Engineer: The target is a bacterial YgiT-type zinc finger domain-containing protein: MKCVICKLGETRPGTATITLSRDGTTLVVKGVPASVCANCGEEYVDEGTAARLLRTAEEAARAGVQVDVREYVAA

The starting binder is a nanobody, numbered sequentially along its chain: QVQLVESGGGLVQAGGSLRLSCAASGRIGSTDPMGWYRQAPGKQRELVAAIIGEGFTDYGDFVKGRFTISRGNAKNTVYLQMNSLSVEDTAVYYCAARLHILNLDKLDDPNRWEYWGQGTQVTVSS

Predicted starting complex, target first:
Amino acid sequence: MKCVICKLGETRPGTATITLSRDGTTLVVKGVPASVCANCGEEYVDEGTAARLLRTAEEAARAGVQVDVREYVAA
Amino acid sequence: QVQLVESGGGLVQAGGSLRLSCAASGRIGSTDPMGWYRQAPGKQRELVAAIIGEGFTDYGDFVKGRFTISRGNAKNTVYLQMNSLSVEDTAVYYCAARLHILNLDKLDDPNRWEYWGQGTQVTVSS
């Protein structure tokens, strides 16, 4: 897709590191599938992937996790 | 396309409270960030609060616990509860939305938001 931030580049399949934090819990997920702008590097995560990561982070916060770093696991 | 409509602004005395609302139309889900910015005359827009989902929030340093962002049950509405208001909080408050991003730390840059409301005036009198 055309990048909506720089308005010059096209996005390509890539990965992103996503950090989600709340109330003393930090979850870092590496290797998250993303569309990445070839010009400016802006990262785009689709709705399905985003929903999965938010659910994972909510579960970690409920469990009292302070910091966790993991790789993205495809279903 | 997403359209954002703010409401709830007005005149309030220092120490008072206001609740701002922003209703989104179009395709926006709870995984897409929404937030509030403000701009006082002669100043740059600054992040007030941002939310992803229902509990992943970030606040501008000036908020100091006085404001709370929340997301309604319909997921396309966000609220800003503003308590302990002072004259320095006088500004136009803008609702904003961004699709397809999860890193809140990137959302303190106004250029990373895709959609903006028209703004609602908040005026705090001493």

Analyst: Everything said here about structures and binding comes from computed predictions rather than measurements.

Engineer: The first trial is I101M, in the binder's CDR3 loop. How would you describe its impact on binding?

Analyst: Strongly positive, the predictions say, so M101 goes into the running best. Isoleucine only grazes the target's E42, and methionine grazes both E42 and V45. An unbranched, flexible side chain may settle more easily here, but such faint contacts don't explain so large a gain.

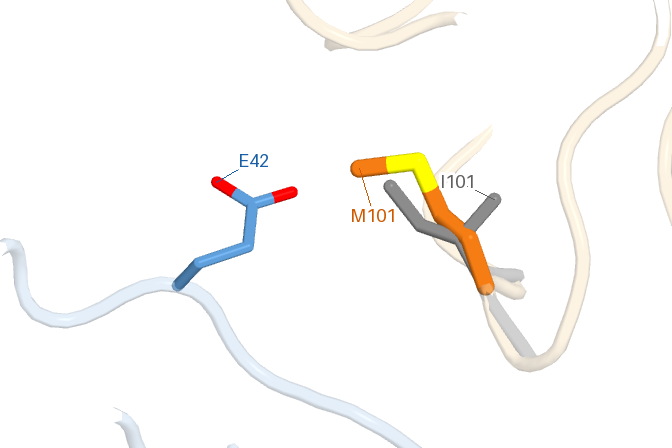
Binder swap I101M beside target E42, with the old side chain in gray, the new one in orange and the target in blue. These views use one predicted model apiece and draw its polar contacts as dashes; the text follows the consensus of the predictions, so the two can differ.

Engineer: Tighter or looser binding after L102F, next along CDR3?

Analyst: Much looser, as modelled. Leucine nestles against the target's I18, A50, L53 and L54, whereas phenylalanine leaves that hydrophobic patch and merely brushes E43. The binder's M101 now meets target A50 and L53, its L104 meets target L20, and its H100 loses a backbone hydrogen bond to target V45. The ring seems too bulky for the site, forcing the loop to rearrange.

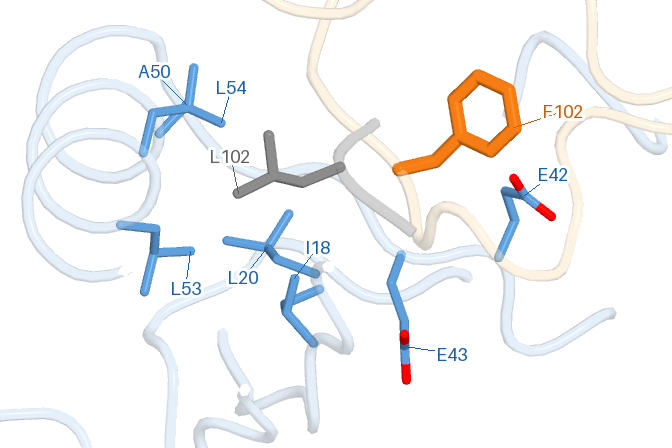
Binder swap L102F with target I18, L20, E43, A50, L53 and L54.

Engineer: Does H100Y, also in CDR3, strengthen how the binder holds onto the target?

Analyst: No, predicted binding stays roughly where it was, and histidine is kept. Both rings rest against the target's Y44, and both residues form a backbone hydrogen bond with its V45. Tyrosine adds some packing against V45, to no evident benefit. A bond between backbones needs no particular side chain, which may explain the tolerance.

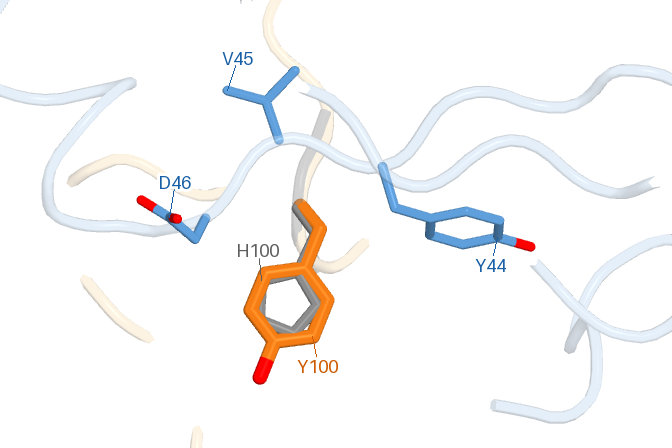
Binder swap H100Y with target Y44, V45 and D46.

Engineer: What impact does T31L, in the binder's CDR1, have on binding?

Analyst: A very negative one is predicted. Threonine sits against A50, A51 and L54 on the target's helix, and leucine touches the same residues, so the contacts alone don't account for the drop. Leucine may crowd the helix, or threonine's hydroxyl may be missed.

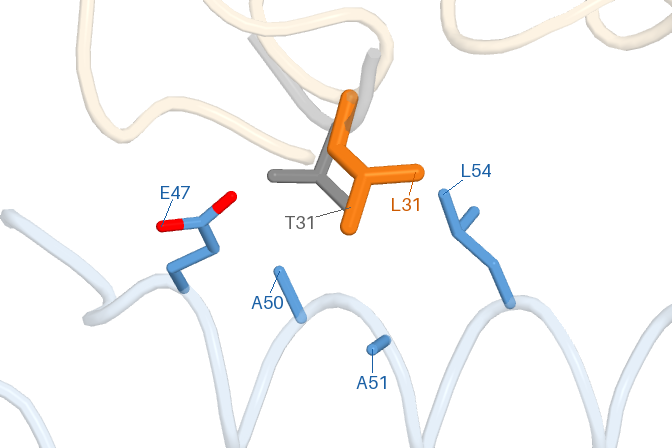
Binder swap T31L with target E47, A50, A51 and L54.

Engineer: Is binding tighter or looser with L102I in CDR3?

Analyst: Neither, really, in the prediction, so leucine stays. Isoleucine holds on to the target's I18, A50 and L53, though it gives up L54. Set beside the phenylalanine result, this suggests that the patch accepts an aliphatic side chain of leucine's size, with some freedom in where it branches.

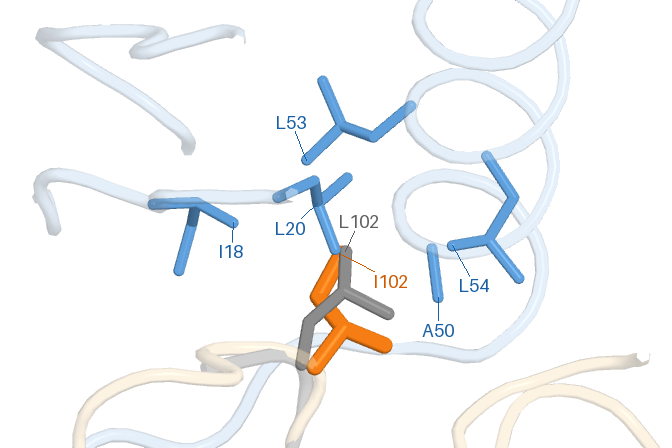
Binder swap L102I with target I18, L20, A50, L53 and L54.

Engineer: Does R112P, further along CDR3, give the binder a firmer hold?

Analyst: No, binding is expected to get far weaker. Arginine forms a salt bridge with the target's E42, and with proline the binder can't be reliably placed on the target. Proline both removes the charge and restricts the backbone, and either could be responsible.

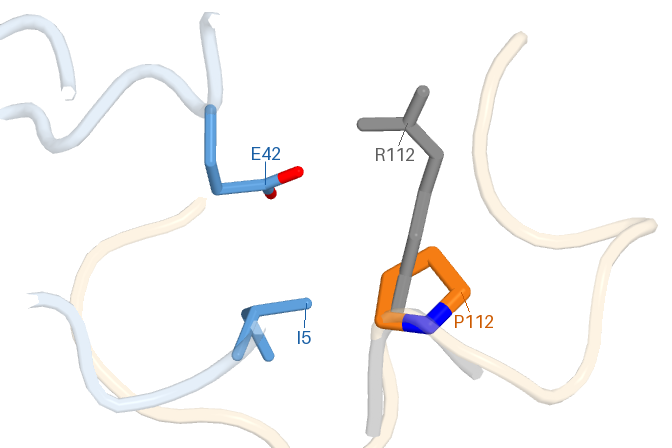
Binder swap R112P with target I5 and E42.

Engineer: How would you describe the effect of T31V in CDR1?

Analyst: Negative, by the predictions, though less so than leucine. Valine keeps threonine's contacts with the target's A50, A51 and L54 and adds E47. It is nearly threonine's shape, with a methyl in place of the hydroxyl, so bulk can hardly be the whole story. I infer that this position prefers a side chain that is both small and somewhat polar.

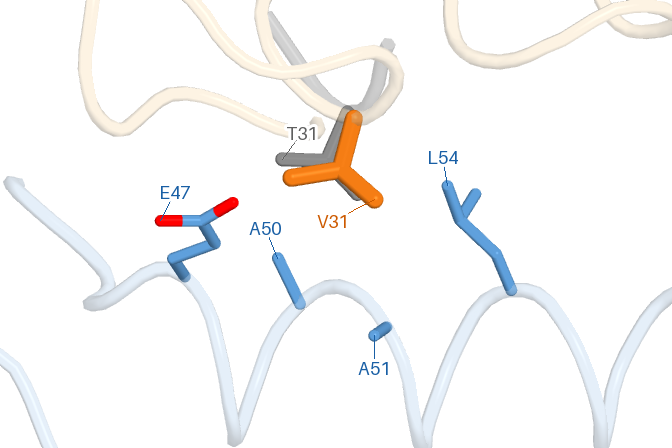
Binder swap T31V with target E47, A50, A51 and L54.

Engineer: Tighter or looser after R98G, near the start of CDR3?

Analyst: Far looser is the prediction. Arginine lies against the target's I5 and E42, pairs its charge with E42 and hydrogen-bonds to the backbone of E43. Glycine has no side chain to do any of that, and no trustworthy bound arrangement emerges. It may also leave the loop too flexible.

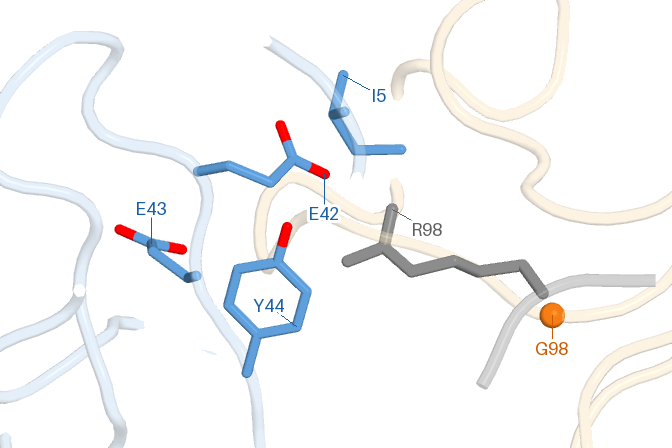
Binder swap R98G, laid onto the earlier design's pose, with target I5, E42, E43 and Y44.

Engineer: Does R98F, at the same position, strengthen the binder's hold?

Analyst: No, computed binding gets much weaker, and again the binder finds no convincing position. Phenylalanine supplies bulk, but it can't replace arginine's salt bridge to target E42 or its hydrogen bond to E43. A rigid, nonpolar ring probably suits this acidic stretch poorly.

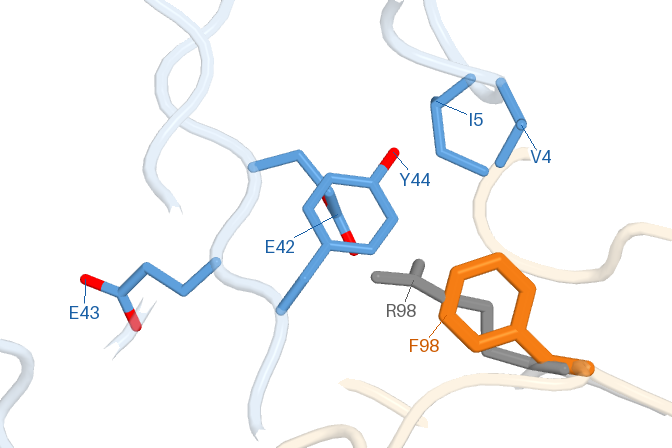
Binder swap R98F with target V4, I5, E42, E43 and Y44.

Engineer: And the impact of R98T?

Analyst: Negligible, as predicted here, so the running best keeps arginine. Threonine loses the salt bridge and only skims the target's I5, but the binder's H100 moves against target I5 and E42 and hydrogen-bonds to E42. Meanwhile H100 loses its backbone bond to target V45, and binder L102 loses target I18 and A50. Arginine therefore looks replaceable, perhaps only when a neighbour takes over at E42.

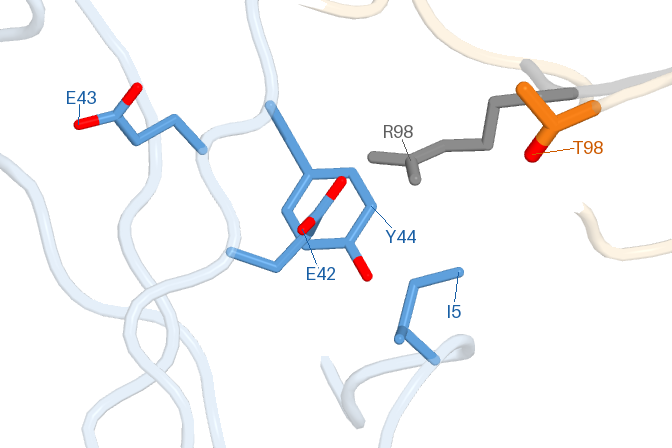
Binder swap R98T with target I5, E42, E43 and Y44.

Engineer: Does L99R in CDR3 leave binding tighter or looser?

Analyst: Neither, as modelled, and the swap isn't kept. Leucine and arginine alike make only glancing contact with the target's Y44. The target has acidic residues in this region, but the added positive charge finds no partner among them, which may be why it brings nothing.

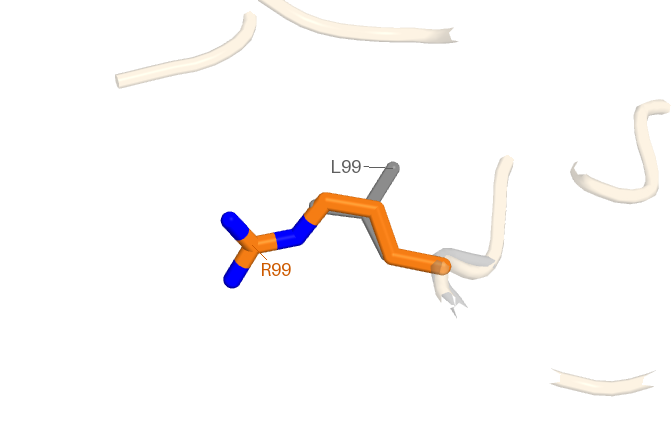
Binder swap L99R, with no target residue close enough to be drawn.

Engineer: Does F56Q, in the binder's CDR2, improve its grip?

Analyst: No, predicted binding gets weaker. Phenylalanine spans L20 and R22 on a target strand and L54, A57 and E58 on the helix. Glutamine retains only L20 and L54. A narrower, polar side chain apparently can't cover that surface as a broad hydrophobic ring does.

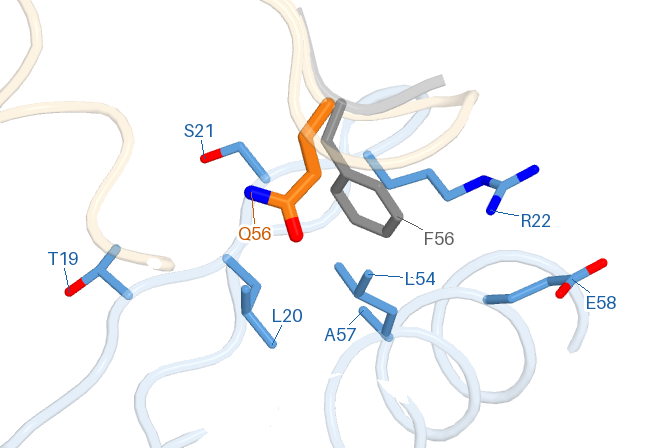
Binder swap F56Q with target L20, R22, L54, A57 and E58.

Engineer: How does F56D affect binding?

Analyst: Very negatively, according to the predictions. Aspartate makes a salt bridge with the target's R22, and another appears between binder R27 and target E47, but all of the ring's packing is gone. With glutamine, this suggests that the less of this surface is covered, the worse the design fares, and the new charge pairs don't make up the loss.

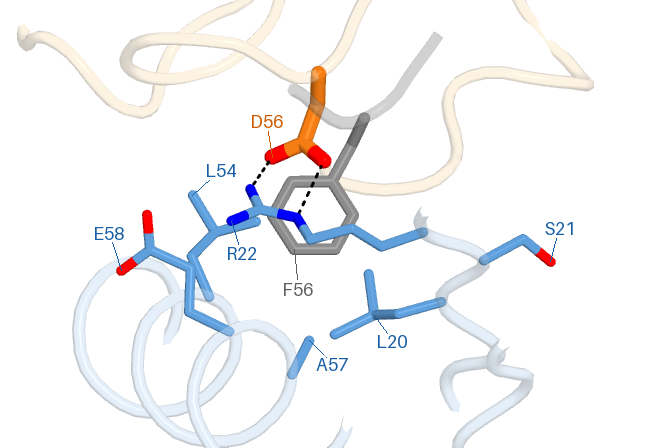
Binder swap F56D with target L20, R22, L54, A57 and E58.

Engineer: Tighter or looser binding after G29S in CDR1?

Analyst: Tighter, as computed, and S29 joins M101 in the running best. Glycine scarcely reaches the target's E47, while serine rests against it and forms a hydrogen bond. A small hydroxyl side chain is a natural partner for glutamate, and replacing glycine may also steady the loop.

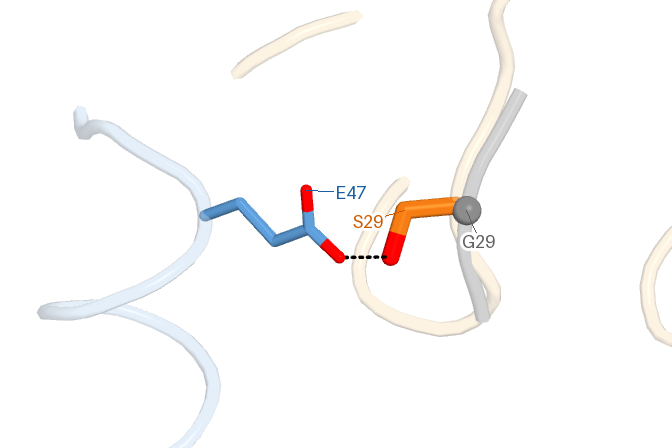
Binder swap G29S with target E47.

Engineer: Does L104T in CDR3 strengthen the hold on the target?

Analyst: Yes, it strengthens predicted binding, and it is carried forward too. Leucine has no consistent target contact. Threonine pairs backbone to backbone with the target's T19, lies against L20 and S21, and hydrogen-bonds to the backbone of S21. Binder R98, L102 and D105 also gain contact with target Y44, L20 and T19 respectively, though binder N103 loses its bond to the backbone of target T17. Threonine favors extended backbones, so it plausibly helps the loop line up along the target's strand.

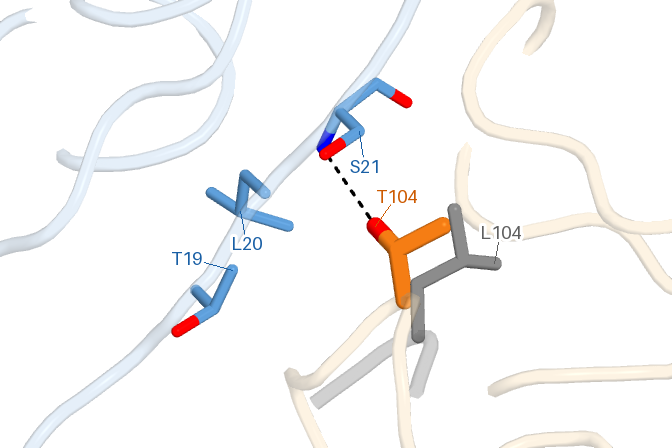
Binder swap L104T with target T19, L20 and S21.

Engineer: How would you describe the impact of D105Q, next door in CDR3?

Analyst: Negligible, the predictions suggest, so aspartate remains. Either side chain leans on the target's T19. Around it, contacts reshuffle: binder L102 gains target V45, and binder T104 gains a hydrogen bond to target T19 but loses packing against S21. Binder N103 trades its packing against target I18 and its bond to T19 for packing against T19. These changes appear to cancel out.

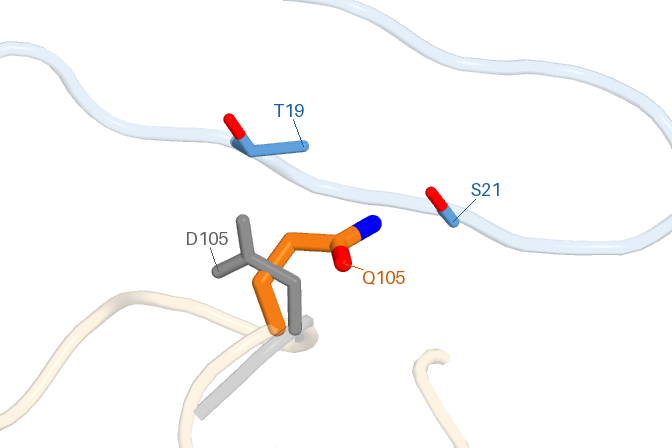
Binder swap D105Q with target T19 and S21.

Engineer: Is binding tighter or looser with L99H in CDR3?

Analyst: Neither, really, as modelled, and leucine stays. Histidine, like leucine, hardly meets the target's Y44. Since arginine makes no difference either, this side chain probably contributes little to the interface.

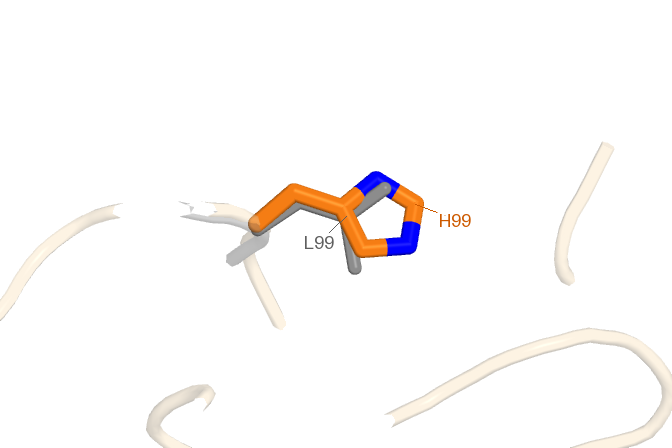
Binder swap L99H, with no target residue near enough to show.

Engineer: Does S29K in CDR1 make the binder hold on more strongly?

Analyst: No, expected binding is about level, so serine is retained. Lysine still lies against the target's E47, but it loses the hydrogen bond and forms no salt bridge despite the opposite charges. Serine's advantage over glycine may thus owe more to having a side chain against E47 than to that particular bond.

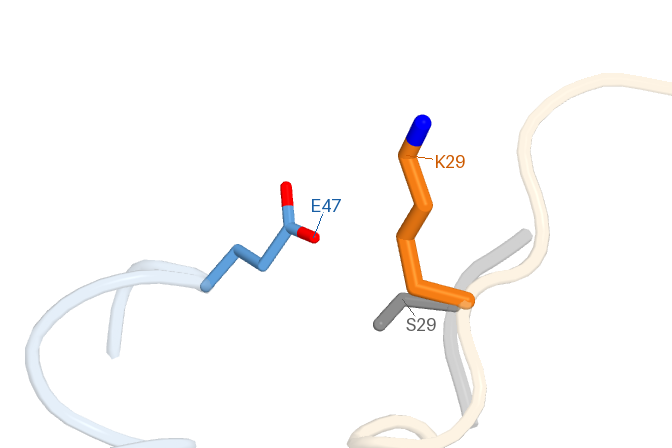
Binder swap S29K with target E47.

Engineer: Which design is best overall?

Analyst: The one carrying I101M, G29S and L104T. It is predicted to bind far better than the start, with a confidently modelled interface. Its sequence is: QVQLVESGGGLVQAGGSLRLSCAASGRISSTDPMGWYRQAPGKQRELVAAIIGEGFTDYGDFVKGRFTISRGNAKNTVYLQMNSLSVEDTAVYYCAARLHMLNTDKLDDPNRWEYWGQGTQVTVSS

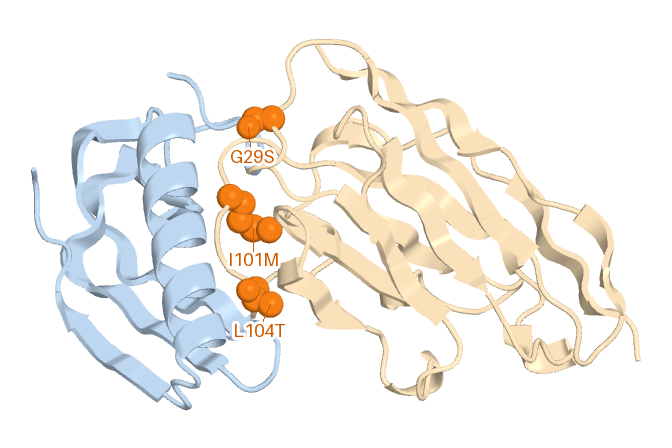
The whole final complex, with the target in pale blue, the binder in pale orange and the side chains that differ from the start as orange spheres.

Engineer: So what does this target want from a binder?

Analyst: The predictions favor hydrophobic cover where the target's strand meets its helix. That means an aromatic ring at binder position 56, spanning target L20, L54 and A57, and leucine or isoleucine at 102, against target I18, A50 and L53. Along the helix they favor a small, polar threonine at binder position 31, and a side chain at 29, such as serine, that reaches target E47.

They also favor backbone pairing, from binder T104 to target T19 and from binder H100 to target V45. The target's acidic E42 is met by binder R98 and R112, and its E43 by binder K106, which no trial tests. Methionine is preferred to isoleucine at 101 for reasons the contacts leave open, while 99, 100 and 105 tolerate the swaps tried.

In the binder, the predictions argue against phenylalanine at 102, leucine or valine at 31, glutamine or aspartate at 56, proline at 112, and glycine or phenylalanine at 98, although threonine is tolerated there.